# Designing a minibinder against an ArsR-type protein

A phenylalanine on a helix, its ring available to an approaching partner, was the most distinctive residue of this site. The target was an HTH arsR-type domain-containing protein from Nocardiaceae, possibly represented by just one domain. Nothing here was measured: every structure and outcome was computed.

Target sequence: MTTATERIGRAITAGGPDVTGKSPLAYSGGVSEGTDPGEVFRALADPTRRVILDELAERDGQTLFELCGRLTMRHQLSSTRQAISQHLDVLSGAGLVRTSREGRYKFHYLNREPLRNLTDRWLKE

The starting minibinder, 86 residues long: QENLLRLFNPTGDPEKDLRLFRRFEALMKDVFGSDYEAAIKDKEKKRRVLQFFRGMFADDDDDDDDEEDLLQARIMEKIFDALAAQ

The two are predicted to dock like this:
């Protein structure tokens, strides 16, 4: 039995063919963004991604150019633009970052909803 | 601030150009700290920051994100030049 959490990193190490995205859990393709706890945990495991979220919590609605500048100069990250862009893709896939386009500019916003939903399991009174 | 807006007309839309200028001003303050006006007149620091942004995006292919980043880098350079000329 393969969970959604194991689909990306540990999908069928012995079987091989099931890495094509057809999950034996049948309807795993129906997982909605921002409600998959495994995806949120994986996204938060990387310290660079946590710094990116910290920056967006301080100043929402930034382009990749602005994030690269602030992450590099204020947070002393040595990540390349490509690495930061890939981190943003991971965060967007986990529902922790939303994007909006205005003209040629793509703005990134912190979405706290998946965090609230995740922690409600243990912090709800 | 109105004088700088006249020097920067990258979109031709004054409202969009003012918002773009305000975004770059905020970025410069965050990057250089509270002393950004003195920092932009420091030629070595200006050169290093501009070279960093240009180097970060210089090797990219011409996809949409790369064009956006190159445009912002050029606008940042023009803002530096205009402020240094004051």
């Amino acid at each position: 039995m393969t969970t959604a959490t194991e689909r990306i990193g540990r999908a069928i190490t012995a079987g091989g063919p099931d890495v094509t995205g057809k999950s034996p859990l049948a309807y795993s393709g129906g997982v909605s963004e921002g409600t998959d706890p495994g995806e949120v945990f994986r996204a938060l495991a990387d310290p660079t991604r946590r710094v990116i979220l910290d920056e967006l919590a301080e100043r929402d609605g930034q382009t990749l150019f602005e994030l690269c500048g602030r992450l590099t100069m204020r947070h002393q990250l040595s990540s390349t633009r490509q690495a930061i862009s890939q981190h943003l893709d991971v965060l967007s896939g986990a529902g922790l970052v939303r994007t909006s386009r205005e003209g040629r500019y793509k703005f990134h916003y912190l979405n706290r909803e998946p965090l609230r939903n995740l922690t409600d399991r243990w912090l709800k009174e | 601030q109105e004088n700088l807006l006249r020097l920067f007309n990258p979109t031709g839309d004054p409202e969009k150009d003012l918002r773009l200028f305000r975004r770059f001003e905020a970025l410069m303050k965050d990057v250089f700290g509270s002393d950004y006006e003195a920092a932009i007149k420091d030629k070595e620091k200006k050169r290093r920051v501009l070279q960093f942004f240009r180097g970060m995006f210089a090797d990219d292919d011409d996809d949409d994100d790369d064009e956006e980043d190159l445009l912002q880098a050029r606008i940042m350079e023009k803002i530096f030049d205009a402020l240094a000329a004051q």

That phenylalanine was F65. Throughout, labels of this kind denote target residues, while "position" always refers to the binder. Each trial was built on, and compared with, the best design so far.

Trial 1. The replacements were L to F at position 27 and E to Q at position 68. The leucine had rested against F65, E66 and R70, and the glutamate against R104 and Y105, with a hydrogen bond to the K106 backbone. The pair gave a predicted gain and was kept. The new ring covered E66, G69 and R70, while the glutamine hydrogen-bonded to R101 and the R104 backbone. Glycine leaves room on a helix surface, which may have suited a ring, though either replacement could have been responsible.

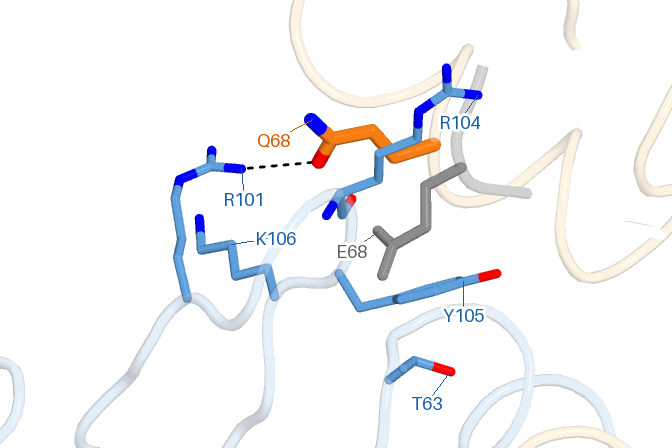
E to Q at position 68 near R101, R104 and K106, with the old side chain gray, the new one orange and target residues blue. Dashes in these pictures mark polar contacts in a single prediction; the description keeps to bonds found in a majority of the models.

Trial 2. Next came D to G at position 59, D to M at 61 and L to Q at 71. These had offered, respectively, a backbone hydrogen bond to R81, a hydrogen bond to Q82 and packing against R104. The variant underperformed in silico. The binder shifted, glycine only grazed R81, methionine leaned on it, and glutamine hydrogen-bonded to R104. Losing the loop's polar contacts may have outweighed these additions.

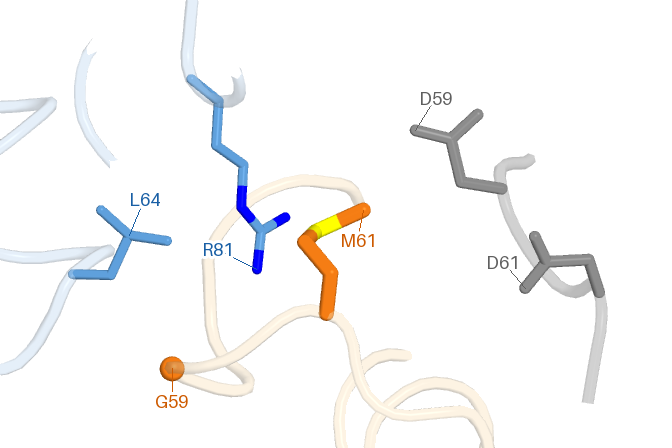
D to G at position 59 and D to M at 61 near L64 and R81, with the old binder overlaid on the new pose.

Trial 3. A to S at position 26, which had skimmed R59 and R70, accompanied D to F at 69, which had touched L64. Together they were predicted to be harmful. Serine hydrogen-bonded to R59, and the ring reached L64, F65, C68 and R81. However, position 30 lost its salt bridge to R74 and position 72 its hydrogen bond to E66, possibly cancelling the added packing.

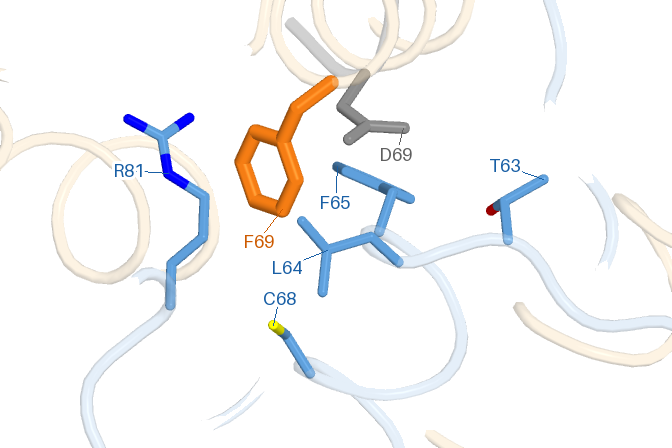
D to F at position 69 beside L64, F65, C68 and R81.

Trial 4. This trial combined F to D at position 27, Q to N at 68 and Q to E at 72. The ring had covered E66, G69 and R70, position 68 had bonded to R101 and R104, and position 72 had bonded to T63 and E66 while touching F65 and Y105. A large predicted loss followed, and the binder could not be placed reliably. Trading a ring for an acid beside E66 was one plausible cause.

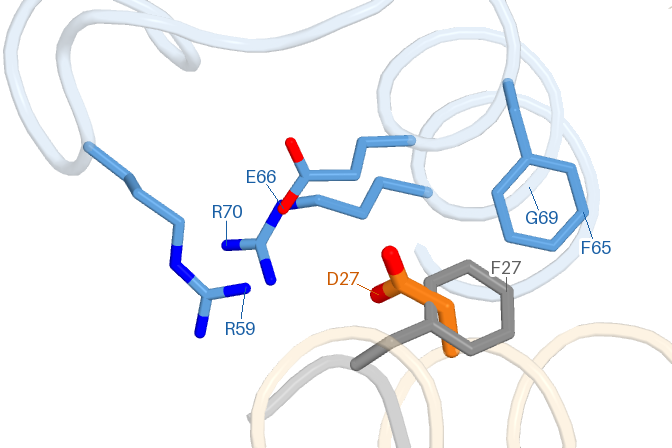
F to D at position 27, with F65, E66, G69 and R70.

Trial 5. M to R at position 56 was paired with A to I at 73. Methionine had packed against F65 and C68, its backbone bonding to R81, and alanine had touched F65. The design underperformed in silico. In a shifted pose, isoleucine still met F65, but arginine turned toward T72, S79 and T80. A charged side chain was probably a poor substitute on the nonpolar patch.

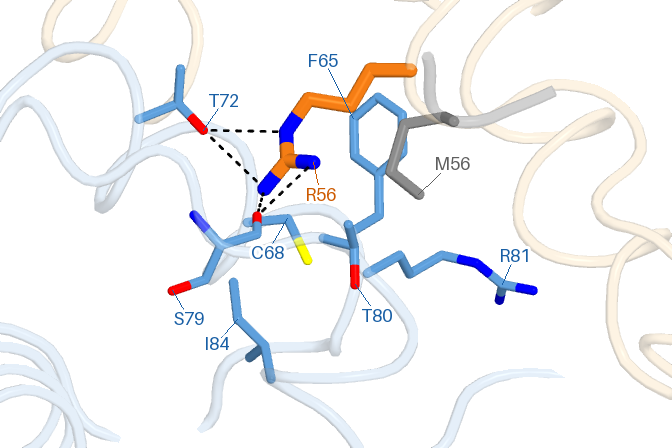
M to R at position 56 among C68, T72, S79 and T80.

Trial 6. The replacements were R to Q at position 19, Q to F at 68 and L to Q at 71. The old residues had supplied a salt bridge to E102, hydrogen bonds to R101 and R104, and packing on R104, respectively. The result was a predicted loss. The binder moved, and although the ring settled against R104 and Y105, position 19 let go and position 71 only brushed R104. The missing polar links may explain the outcome.

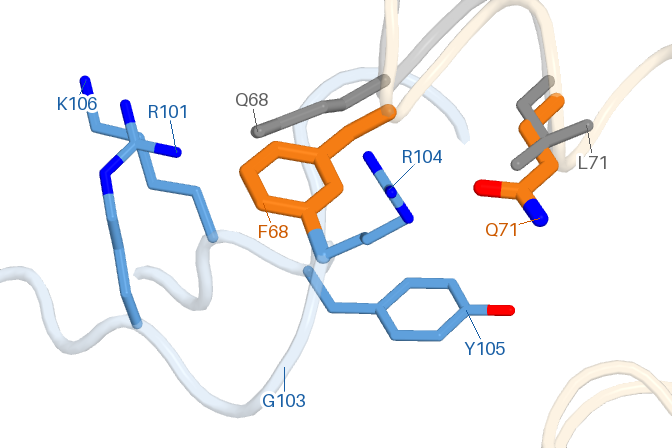
Q to F at position 68 and L to Q at 71 near R101, R104 and Y105.

Trial 7. D to P at position 59, whose backbone had bonded to R81, was tried with D to F at 69, which had touched L64. The combination was predicted to be harmless but no better, and was not kept. The pose changed, proline made no lasting contact, and the ring again met L64, F65, C68 and R81. New packing may have balanced the lost bond.

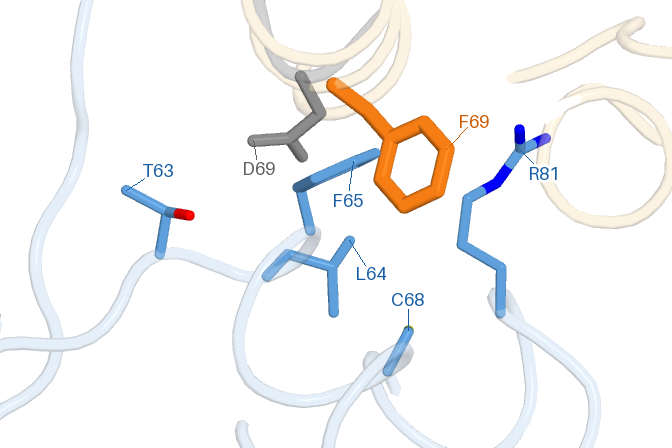
D to F at position 69, with L64, F65, C68 and R81.

Trial 8. Here the replacements were D to N at position 30, F to N at 52 and A to F at 73. Aspartate had formed salt bridges with R59, R70 and R74, phenylalanine had covered G69 and T72, and alanine had touched F65. They were predicted to be very harmful, and no dependable complex emerged. Lost charge, lost packing or crowding near F65 could each have contributed.

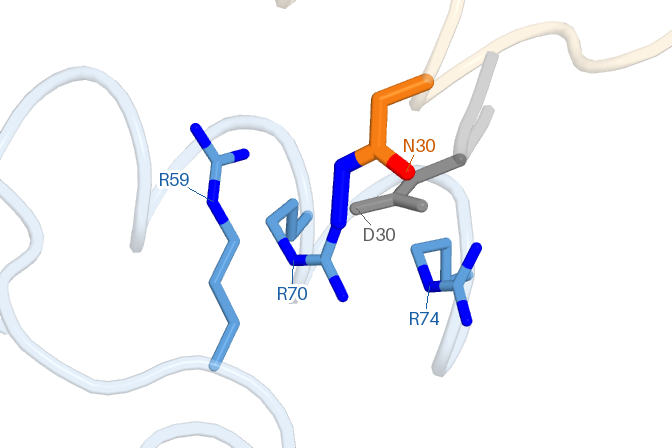
D to N at position 30, with R59, R70 and R74.

Trial 9. F to Y at position 24 joined D to F at 69 and Q to E at 72. Position 24 had lacked a stable contact, 69 had touched L64, and 72 had bonded to T63 and E66 alongside F65 and Y105. This design outperformed the best design so far by a wide margin in silico and took its place. In a new pose, tyrosine grazed F65, E66 and Y105, and phenylalanine packed against L64, F65 and R81. Glutamate held T63 despite the like charge of E66 nearby. Position 32 also reached M73, and position 67 paired with R104. The replacements at 69 and 72 had each appeared before without a gain, so the combination probably mattered.

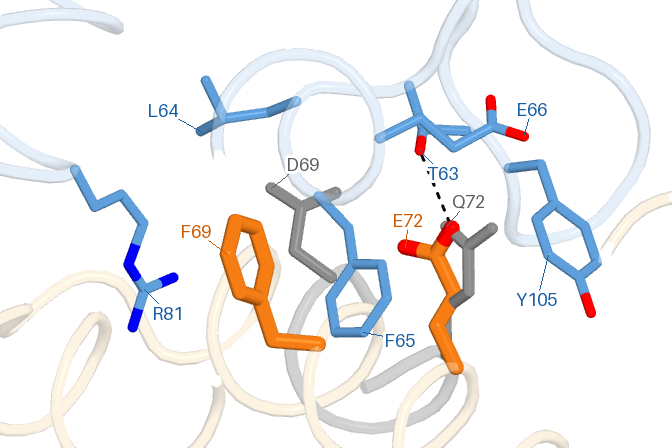
Q to E at position 72 and D to F at 69 near T63, L64, F65 and E66.

Trial 10. F to Q at position 27 came with Q to D at 68. The ring had spanned F65, E66, G69 and R70, and the glutamine had rested on Y105. The predicted loss was large, with no trustworthy placement of the binder. As in trial 4, both positions changed, so the suspicion that 27 needed a nonpolar surface remained an inference.

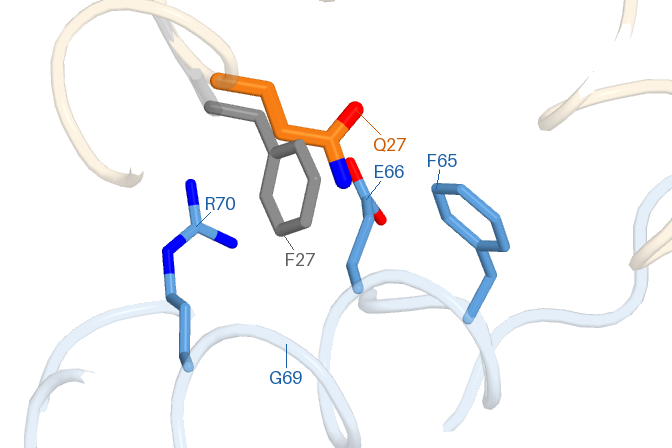
F to Q at position 27 near F65, E66, G69 and R70, with the variant overlaid on the earlier pose.

Trial 11. D to A at position 30, the partner of R59, R70 and R74, was combined with F to Y at 32, which had touched M73. The variant badly underperformed in silico. The binder shifted, alanine scarcely reached R70 and R74, and tyrosine left M73. The arginine at position 23 also came close to R59. Removing the acid probably left this positive cluster without a counter-charge.

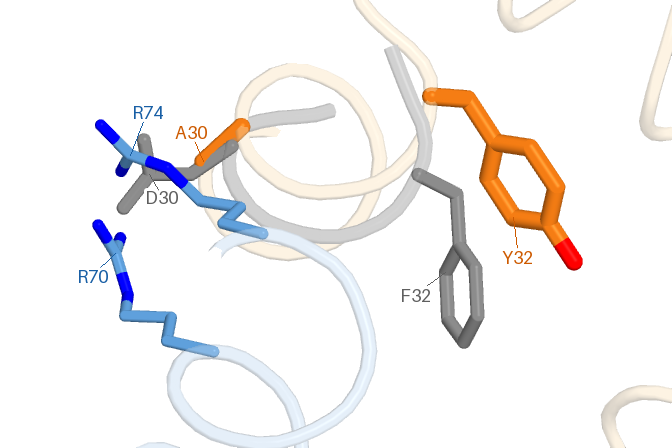
D to A at position 30 and F to Y at 32, with R70 and R74 and the old binder overlaid on the new pose.

Trial 12. The replacements were F to N at position 27, E to L at 67 and A to V at 73. The ring had stretched from F65 to R70, glutamate had paired with R104, and alanine had skimmed F65. A large predicted loss resulted. In the altered pose, valine packed against F65 and leucine found no partner. Asparagine hydrogen-bonded to R70 but left F65 and G69, again suggesting that polar contacts could not replace the ring.

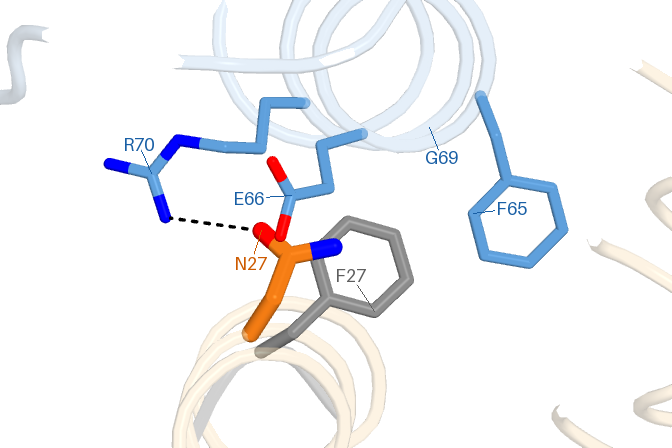
F to N at position 27 beside F65, E66, G69 and R70.

Trial 13. F to W at position 69 was paired with E to S at 72. The ring had touched L64, F65 and R81, while glutamate had bonded to T63 and lain against F65 and Y105. The pair was predicted to be strongly harmful. The binder moved, and tryptophan kept the same neighbours, but serine touched only F65. Serine was probably too short to reach T63, although tryptophan's bulk may also have mattered.

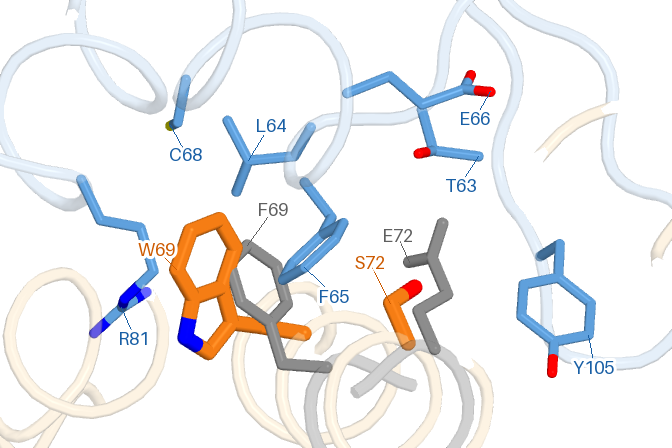
E to S at position 72 and F to W at 69 near T63, L64, F65 and Y105.

Trial 14. This trial brought D to S at position 42, L to H at 71 and A to I at 73. Position 42 had no regular target partner, leucine had rested on R104 and Y105, and alanine had only grazed F65. The set was predicted to be helpful and was carried forward. Serine stayed uninvolved, histidine both packed against and hydrogen-bonded to R104 and Y105, and isoleucine packed against F65, as did position 24. The salt bridge from position 67 disappeared. Combined packing and bonding at 71 was a plausible benefit, though it was not isolated.

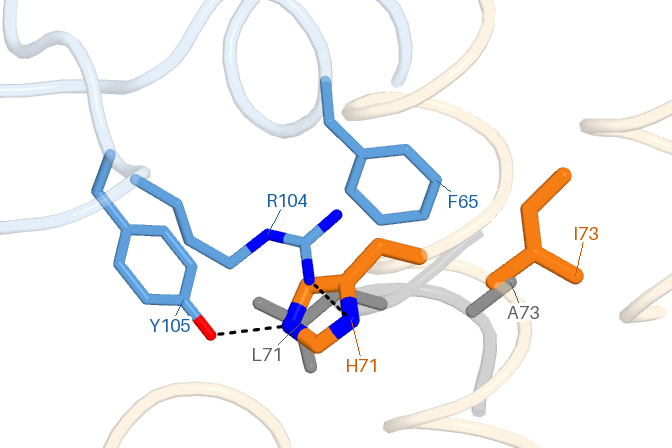
L to H at position 71 and A to I at 73, with F65, R104 and Y105.

Trial 15. D to E at position 60 accompanied F to M at 69 and M to L at 76. Aspartate had brushed Q82, the ring had met F65, C68 and R81, and methionine had touched F65. The prediction was essentially unchanged, and the variant was set aside. Glutamate made no lasting contact, the new methionine packed against L64, F65 and R81, and leucine retained F65. Nonpolar coverage seemed to matter more here than exact identity.

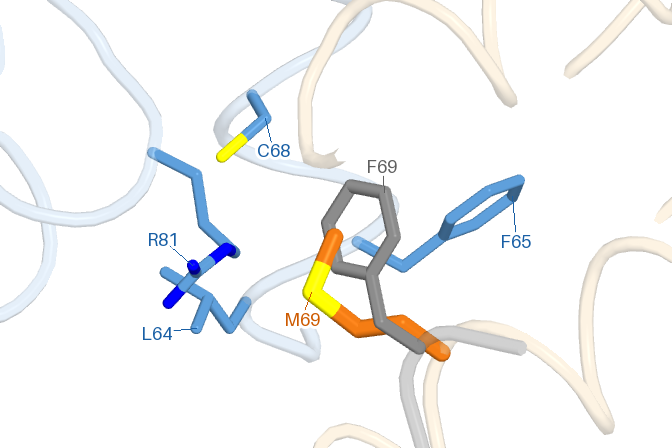
F to M at position 69 among L64, F65, C68 and R81.

Trial 16. The replacements were D to E at position 66, E to R at 72 and I to F at 73. Aspartate had paired with R81, glutamate had bonded to T63 beside F65 and Y105, and isoleucine had touched F65. The design underperformed severely in silico. In a displaced pose, the R81 salt bridge vanished, arginine kept only F65, and phenylalanine lost touch with the target. The larger side chains may have spoiled a close fit.

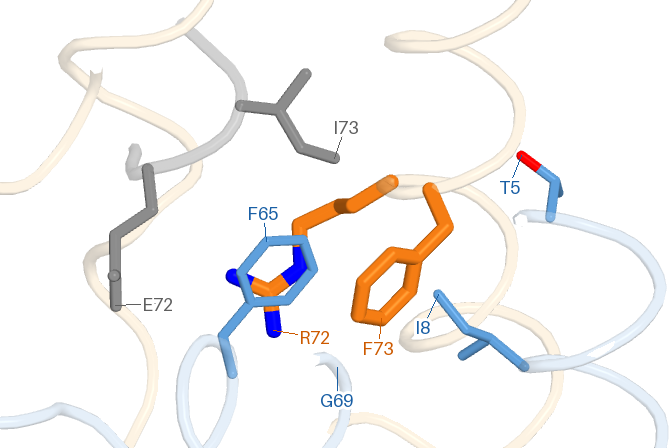
E to R at position 72 and I to F at 73, with T5, I8, F65 and G69 and the old binder overlaid on the new pose.

Trial 17. D to W at position 30 came with V to W at 31 and F to Y at 69. Aspartate had bridged R59, R70 and R74, valine had touched G69, R70 and M73, and phenylalanine had met F65, C68 and R81. The outcome was a predicted loss. Both tryptophans packed against G69 and M73, the one at 30 also covering R70 and R74, while tyrosine kept the old ring's neighbours. Packing apparently could not fully replace the salt bridges.

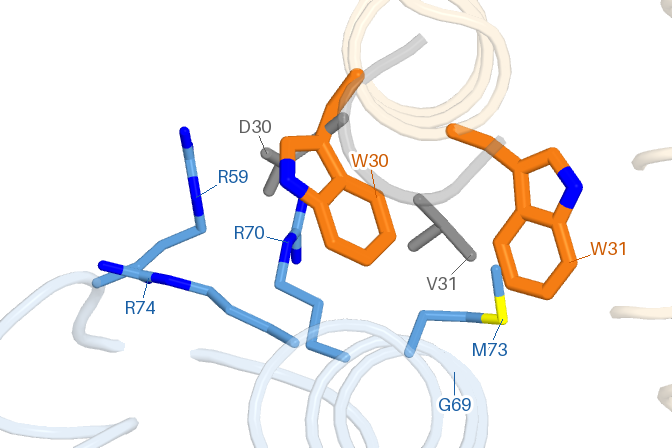
D to W at position 30 and V to W at 31 near R59, R70, M73 and R74.

Trial 18. D to K at position 66, F to H at 69 and E to R at 72 were made together. These had held R81 by a salt bridge, covered F65, C68 and R81, and hydrogen-bonded to T63, respectively. They were predicted to be very harmful. Lysine had no partner, histidine kept only F65, and arginine lay against F65 and Y105 without bonding to T63. Reversing the charge facing R81 was one likely contributor.

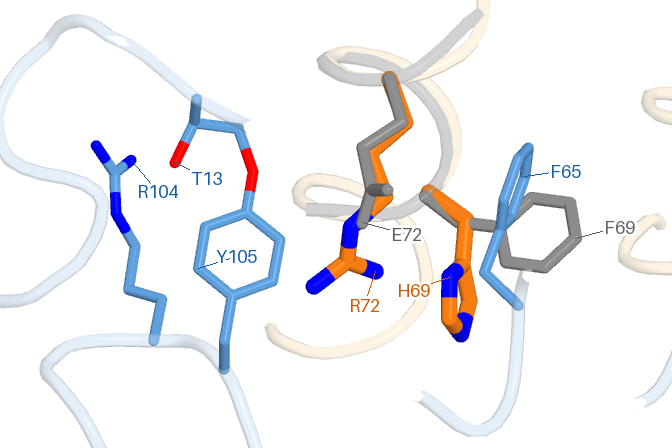
E to R at position 72 and F to H at 69 near F65, R104 and Y105, with the old binder overlaid on the new pose.

The best design overall came from trial 14 and carried the replacements of trials 1, 9 and 14. It far outperformed the starting design in silico, with a confidently predicted interface.

Its sequence: QENLLRLFNPTGDPEKDLRLFRRYEAFMKDVFGSDYEAAIKSKEKKRRVLQFFRGMFADDDDDDDDEQFLHEIRIMEKIFDALAAQ

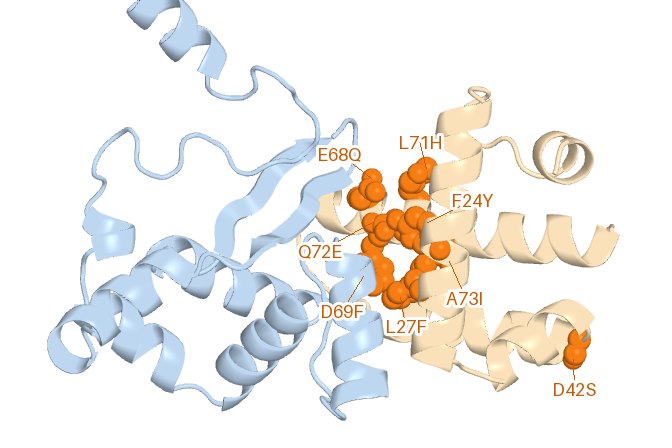
The whole final complex, with the target pale blue, the binder pale orange and side chains that differ from the start as orange spheres.

What did this target want? Since replacements always came in groups, individual preferences remained inferences. The predictions favored surrounding F65 with aromatic or aliphatic side chains at positions 24, 27, 53, 69, 73 and 76, extended along the target helix by nonpolar residues at 31, 52 and 56. Phenylalanine suited 27, phenylalanine or methionine 69, isoleucine 73, and methionine or leucine 76.

Around that core, they favored aspartate at 30 for R59, R70 and R74, aspartate at 66 for R81, and arginine at 23 for E66. Glutamate at 72 reached T63, glutamine at 68 bonded to R104, and histidine at 71 engaged R104 and Y105. The predictions argued against polar residues at 27, losing the acid at 30, positive charge at 56, 66 or 72, a short side chain at 72, and phenylalanine at 73.